A helical minibinder against small ribosomal subunit protein uS9c

The starting design was a 76-residue minibinder that laid two helices against the strands of the eukaryotic small ribosomal subunit protein uS9c. All structures and binding outcomes described here were predicted by computer, not measured.

Target sequence: MLSTIGRRKNAVASVTIYEGDGTILINQLDIQNYMQYNPFCINIIKKPLSILNLEGKYQINIQVSGGGLVGQAEASMLAIARALENLNPSYRSLLKVKGYLTQNAREKERRKYGLKKARKAPQYSKR

Starting design: SVEGEVATLLVEASQALVQAEQMGLTEEIKRLKKEFEDLFETAEDAWGDEEASEKVKADLEKLIAEVRALIEKKAQ

The two are predicted to dock like this:
């Protein structure tokens, strides 16, 4: 059981993923029902699973809030992609190339103080 | 896990802010919406770090309490 989060504009998603039969729930409703049978939104959520041929392998429980259905679908997609990367790091390269992990990758520099200036210059691994 | 708790609280905070906005508290929650966005980014950065995530959890609980207090005041 693994939890991740994702965000798109005003939409927030929390995803819990585990092995299962491919059931996807959003706010305790079936994905078709929650997304009002809109194939555009449903396809967005399933993109990370489709590209990795993982449909039907996991049960995915999603909690969403804020924004509209498209924003919620995009937030959910990001959280699912992060969960899949955490389950198997080898998925990262394809997910990253498709942009499914890159909602706000450069935002780590926004901290008011304690910028990641403590980051060392190049690692010793240059040998 | 603390990360599962943070994930739940992030959704709860978002829901509370949406409710407050629907009640017309847009100006009253403007600072709190900014704080929520900053906390979300902090939570993302803290993911996998139990100590950092515990701090985010506490900050989220405080944020939620502030938003809910505004909702209760408006509802009176």
């Amino acid at each position: 059981m693994l939890s991740t989060i994702g965000r798109r504009k005003n939409a927030v998603a929390s995803v819990t993923i585990y092995e299962g039969d491919g059931t996807i729930l959003i706010n305790q409703l079936d994905i078709q029902n929650y997304m009002q049978y809109n194939p555009f939104c449903i396809n967005i959520i399933k993109k990370p699973l489709s590209i990795l041929n993982l449909e039907g392998k996991y049960q995915i429980n999603i909690q969403v809030s804020g924004g509209g259905l498209v924003g919620q679908a995009e937030a959910s997609m990001l959280a699912i992609a992060r969960a899949l990367e955490n389950l198997n790091p080898s998925y990262r390269s394809l997910l990253k190339v498709k942009g499914y992990l890159t909602q706000n990758a450069r935002e780590k520099e926004r901290r008011k103080y304690g910028l990641k200036k403590a980051r060392k210059a190049p690692q010793y691994s240059k040998r | 896990s603390v990360e599962g708790e943070v994930a739940t609280l992030l959704v709860e905070a978002s829901q509370a802010l949406v409710q407050a906005e629907q009640m017309g508290l847009t100006e009253e929650i403007k600072r709190l919406k900014k704080e929520f966005e900053d906390l979300f980014e902090t939570a993302e950065d803290a993911w996998g770090d139990e100590e950092a995530s515990e701090k985010v959890k506490a900050d989220l609980e405080k944020l939620i309490a502030e938003v809910r207090a505004l909702i209760e005041k408006k509802a009176q």

On binder helix 1, L10 touched target I5, V11 touched target S14 and Q63, and the binder's S14 and Q15 hydrogen-bonded to target S65. On helix 2, F36 met target V12, F40 covered target I5, R7 and V12, and E44 and D45 formed salt bridges with target R82 and R111, respectively. In the following loop, W47 lay against target T4 and I5 and hydrogen-bonded to the backbone of target S3. This design was the initial baseline, the best so far, against which a mutant was judged.

The first mutant combined A to N at position 7, T to A at position 42 and W to E at position 47. In predicted binding, the baseline had a large advantage. Binder A7 had only grazed the target and T42 had made no lasting contact, so losing the tryptophan ring was a plausible cause. However, the mutant could not be placed reliably, and the three effects could not be separated.

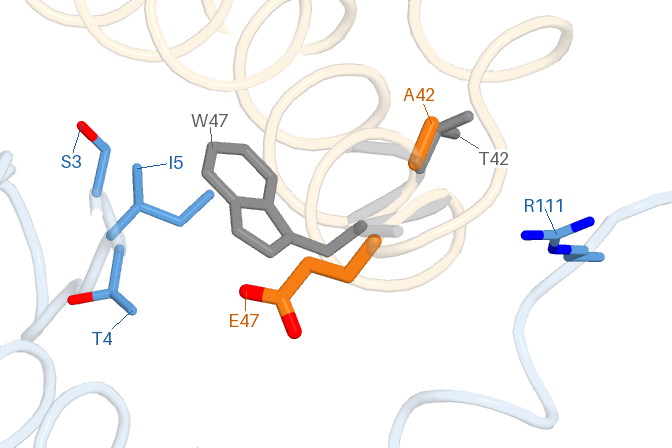
W to E at position 47 and T to A at position 42, overlaid on the baseline pose, with old side chains gray, new ones orange and target S3, T4, I5 and R111 blue. In every panel, a dashed line is a polar contact in that particular model; the description keeps to bonds found in a majority of the models.

With E to W at position 44, predicted affinity held about level. The glutamate had touched target I5 and paired with R82, whereas tryptophan lay against target I5, R82 and Q103 and made a backbone hydrogen bond to R82. The added contact may have offset the lost salt bridge. The baseline was kept.

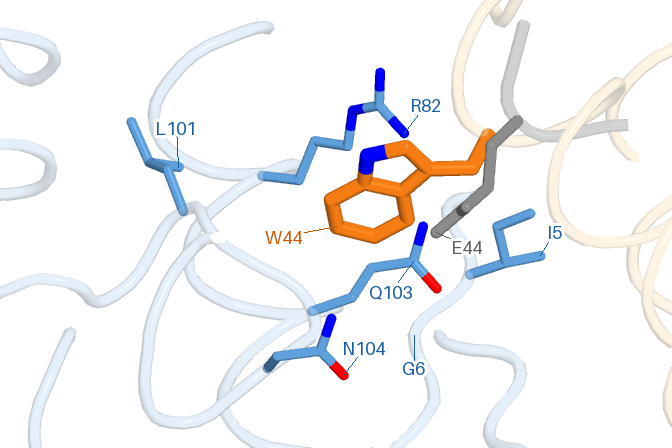
E to W at position 44, with target I5, R82 and Q103.

When F to A at position 40 was introduced, the binder became a far looser partner in the prediction, with no dependable placement. A methyl group probably could not fill the space that the ring had occupied over target I5, R7 and V12.

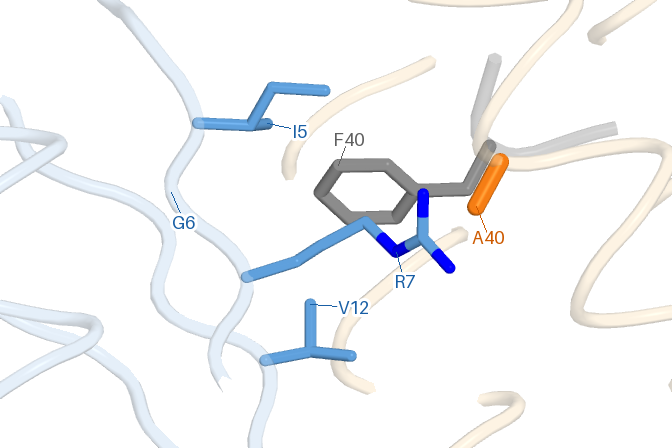
F to A at position 40, with target I5, G6, R7 and V12.

The E to D change at position 41, on helix 2, greatly helped predicted binding. Glutamate had sat near the like charge of target E107, while aspartate, one carbon shorter, formed a salt bridge with target R7. A repulsion had apparently been exchanged for an attraction. This mutant became the baseline.

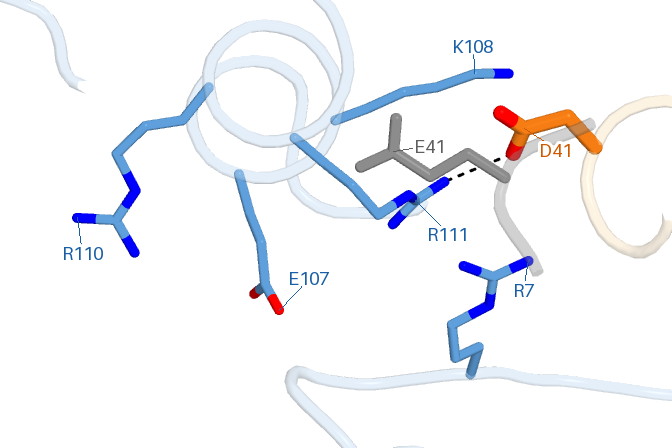
E to D at position 41, with target R7 and E107.

Set against the baseline, G to D at position 4, S to H at position 14 and E to Y at position 37 together were at a large predicted disadvantage. Binder D4 lost glycine's faint contact with target S3. H14 kept a hydrogen bond to target S65 and touched more of the strands, while Y37 traded a salt bridge with target R7 for packing against R7, N10 and V12. The binder also sat differently, so the new contacts may have reflected a poorer overall fit.

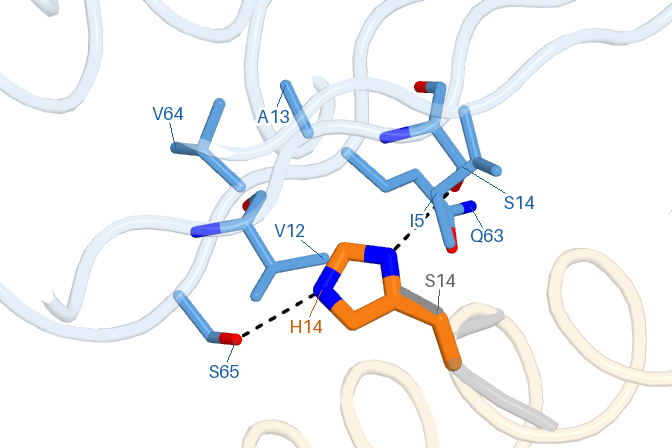
S to H at position 14, with the old binder overlaid on the new pose beside target V12, S14 and S65.

As a result of A to M at position 7, predicted affinity fell sharply. Alanine, on helix 1, had brushed target T4, I5 and S14, and the mutant found no convincing pose. There was probably too little room for a long side chain.

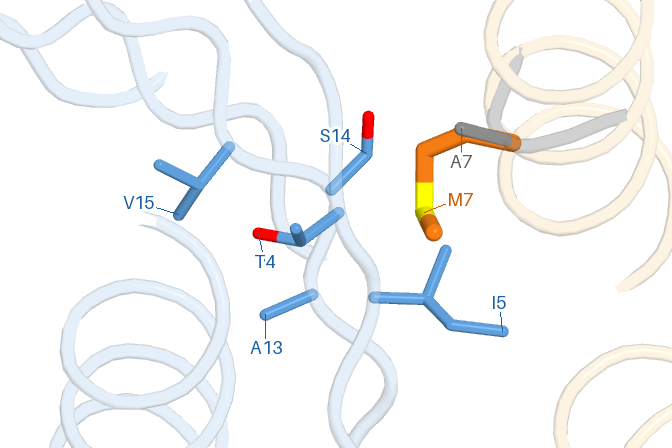
A to M at position 7, overlaid on the baseline pose beside target T4, I5 and S14.

With V to I at position 11 and E to K at position 12 built in, the binder was predicted to be a tighter partner. Isoleucine kept valine's contacts with target S14 and Q63 and also reached V12, A13 and V64. Neither residue at binder position 12 engaged the target steadily. The extra packing may have contributed, and both mutations entered the baseline.

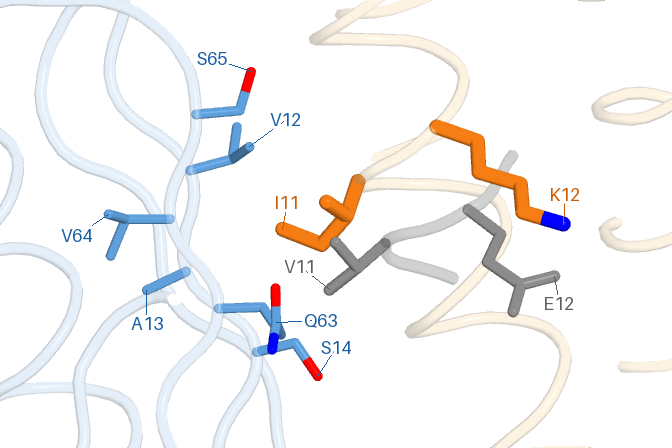
V to I at position 11 and E to K at position 12, with target V12, S14, Q63 and V64.

The combination of I to V at position 11, K to E at position 12 and E to R at position 54 was roughly neutral for predicted binding. Valine gave up isoleucine's extra contacts and the pose shifted, while position 54, on helix 3, had no steady contact before or after. The contacts did not explain why undoing the previous pair cost so little. The baseline retained I11 and K12.

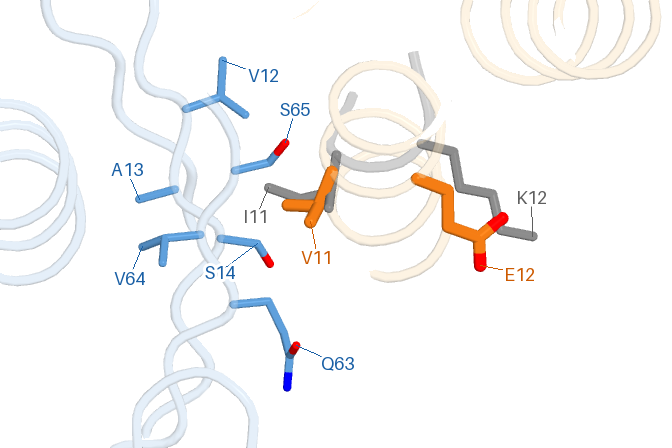
I to V at position 11 and K to E at position 12, with target S14 and Q63.

When V to I at position 2, L to I at position 10 and I to V at position 11 were jointly compared with the baseline, the predicted advantage went to the mutant. Leucine had touched target I5, whereas isoleucine, which branches nearer the backbone, reached both I5 and V12 in a shifted pose. Binder V11 touched only target S14 and Q63, and position 2 stayed clear of the interface. Broader hydrophobic contact at position 10 was a possible, though not isolated, cause. This mutant became the baseline.

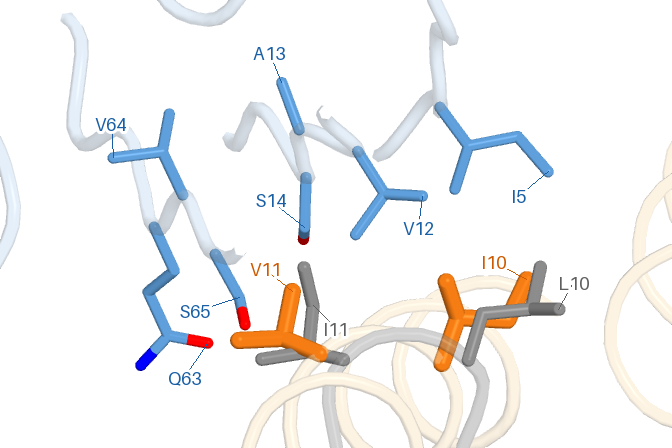
I to V at position 11 and L to I at position 10, with target I5, V12, S14 and Q63.

Following S to Y at position 14, F to W at position 40 and E to N at position 44, predicted affinity dropped steeply, and no reliable pose emerged. The larger rings may have crowded the sites at target S65 and around target I5 and V12, and asparagine lacked the charge that had paired with target R82.

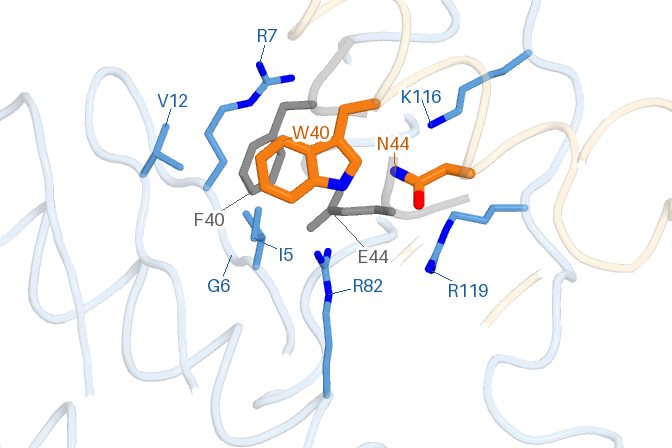
F to W at position 40 and E to N at position 44, with target I5, R7, V12 and R82.

Introducing V to D at position 11, F to Q at position 40 and E to Q at position 44 gave a much looser predicted partner, whose placement was uncertain. Polar groups replaced the valine against target S14 and Q63 and the ring over target I5 through R7, probably removing important packing. The charge facing target R82 was also lost.

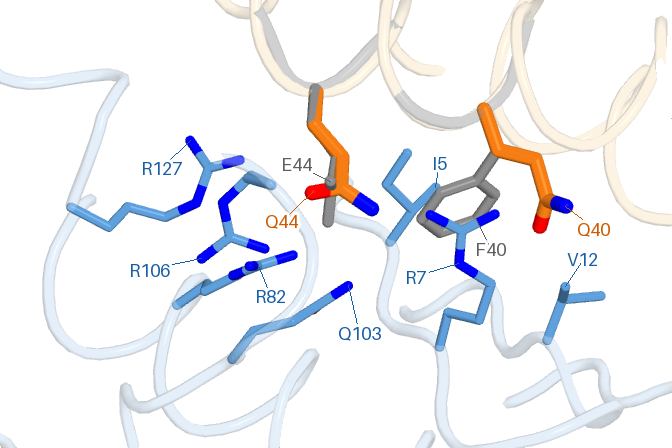
E to Q at position 44 and F to Q at position 40, overlaid on the baseline pose beside target I5, R7, V12 and R82.

The paired change of A to T at position 7 and E to T at position 37 badly hurt predicted binding. Binder T7 pressed against target S3 and I5 and gained a hydrogen bond to target S14. However, T37 lost the backbone hydrogen bond to target R7, and binder W47 lost its bond to target S3. These losses may have outweighed the local gain.

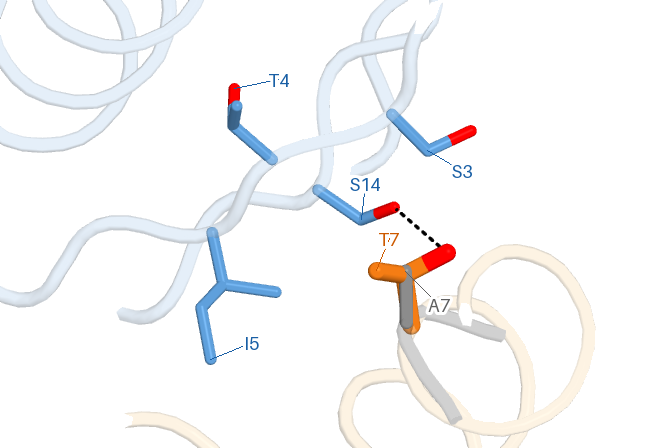
A to T at position 7, with target S3, T4, I5 and S14.

Between the baseline and a mutant with S to H at position 14 and E to D at position 44, predicted binding strongly favored the baseline. Histidine still bonded to target S65, and aspartate still paired with target R82 but no longer touched I5. The pose shifted, parting binder I10 from target V12 and breaking the bond from binder E37 to target R7. Preserving the two polar links was apparently not enough.

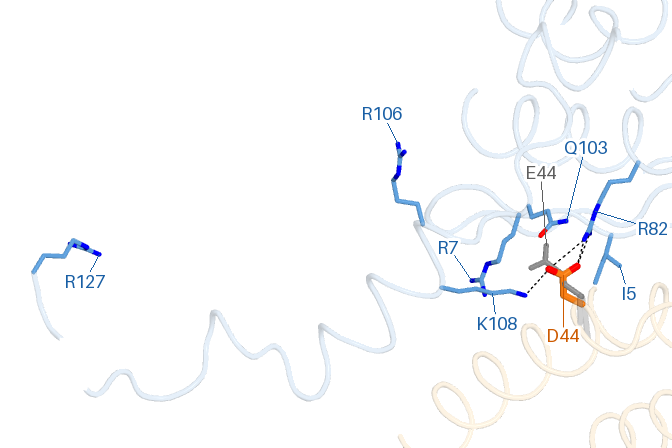
E to D at position 44, with target I5, R7 and R82.

As a result of A to W at position 7, S to Q at position 14 and Q to T at position 15, predicted affinity decreased greatly. Binder S14 and Q15 had both bonded to target S65, but the mutant had no trustworthy pose. Tryptophan may have overfilled position 7, as methionine seemed to.

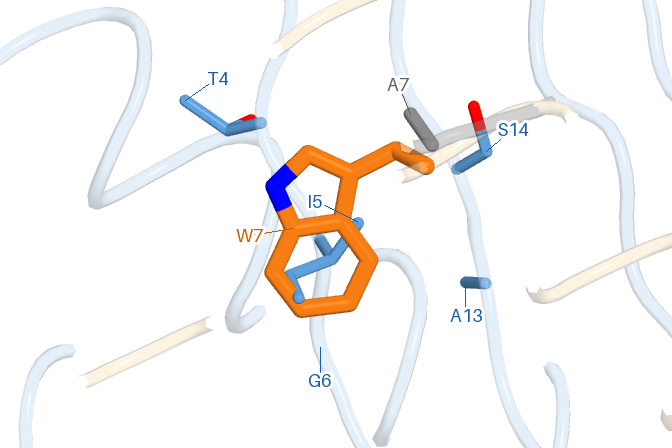
A to W at position 7, overlaid on the baseline pose beside target T4, I5 and S14.

Given S to Q at position 14, E to D at position 37 and F to Q at position 40, the binder was expected to be a far looser partner. The old residues had engaged target S65, R7 and the patch around I5, while the new contacts could not be assigned. Losing the ring could have sufficed, judging from alanine at position 40.

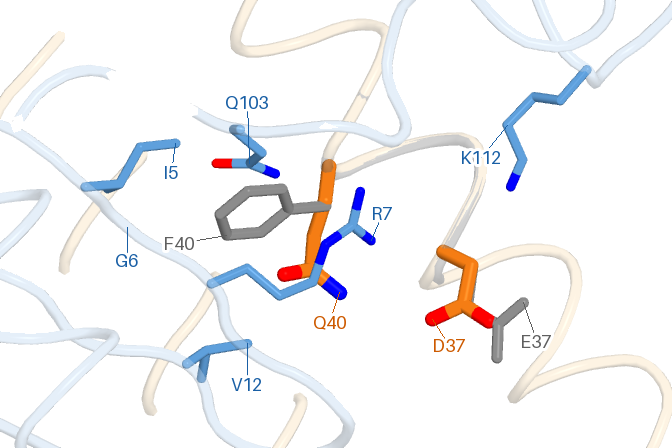
F to Q at position 40 and E to D at position 37, overlaid on the baseline pose beside target I5, R7 and V12.

Changing E to D at position 44 and W to E at position 47 severely hurt predicted binding. Both new acids paired with target R82, and E47 hydrogen-bonded to target N86. These gains probably could not replace the packing against target T4 and I5, the bond to target S3, and binder E37's bond to target R7.

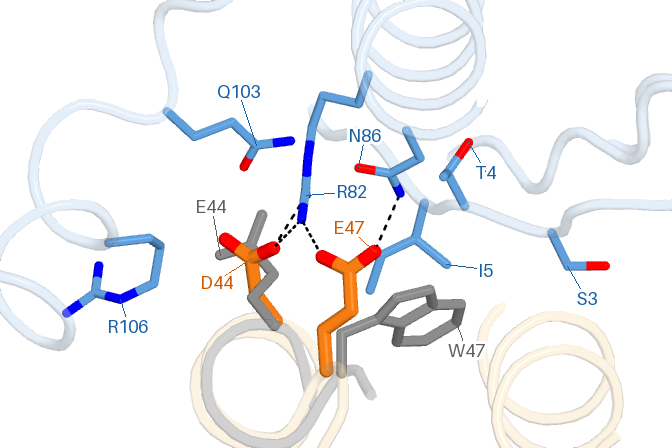
E to D at position 44 and W to E at position 47, with target S3, T4, I5, R82 and N86.

The best design carried V to I at position 2, L to I at position 10, E to K at position 12 and E to D at position 41. It had a confidently modelled interface and was predicted to bind far better than the start.

Final design: SIEGEVATLIVKASQALVQAEQMGLTEEIKRLKKEFEDLFDTAEDAWGDEEASEKVKADLEKLIAEVRALIEKKAQ

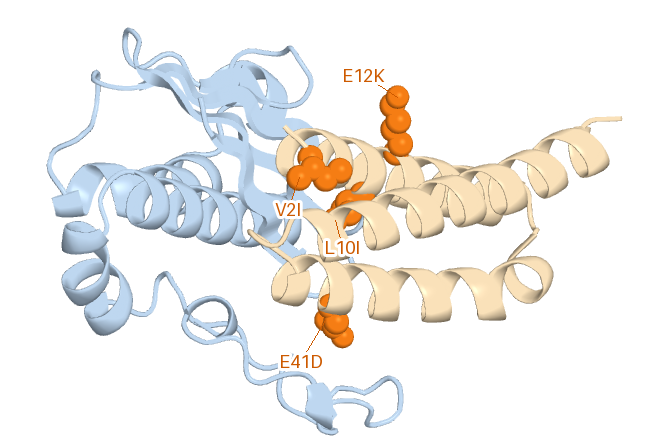
The final complex, with the target pale blue, the binder pale orange and side chains that differ from the start as orange spheres.

The predictions favored a binder that covered the strand surface around target I5 and V12 with hydrophobic side chains: phenylalanine at position 40 and, on evidence from combined mutations, isoleucine at 10 and tryptophan at 47. Position 11 accepted valine or isoleucine. Around this core they favored aspartate at 41 facing target R7, a small alanine at 7 and serine at 14 bonded to target S65. Position 44 did best with a side chain long enough to reach target I5, either glutamate or tryptophan. The clearest things to avoid were bulk at position 7 and loss of the ring at 40. Mutants that enlarged position 14 or replaced binder E37 or W47 also fared poorly, though each carried other mutations.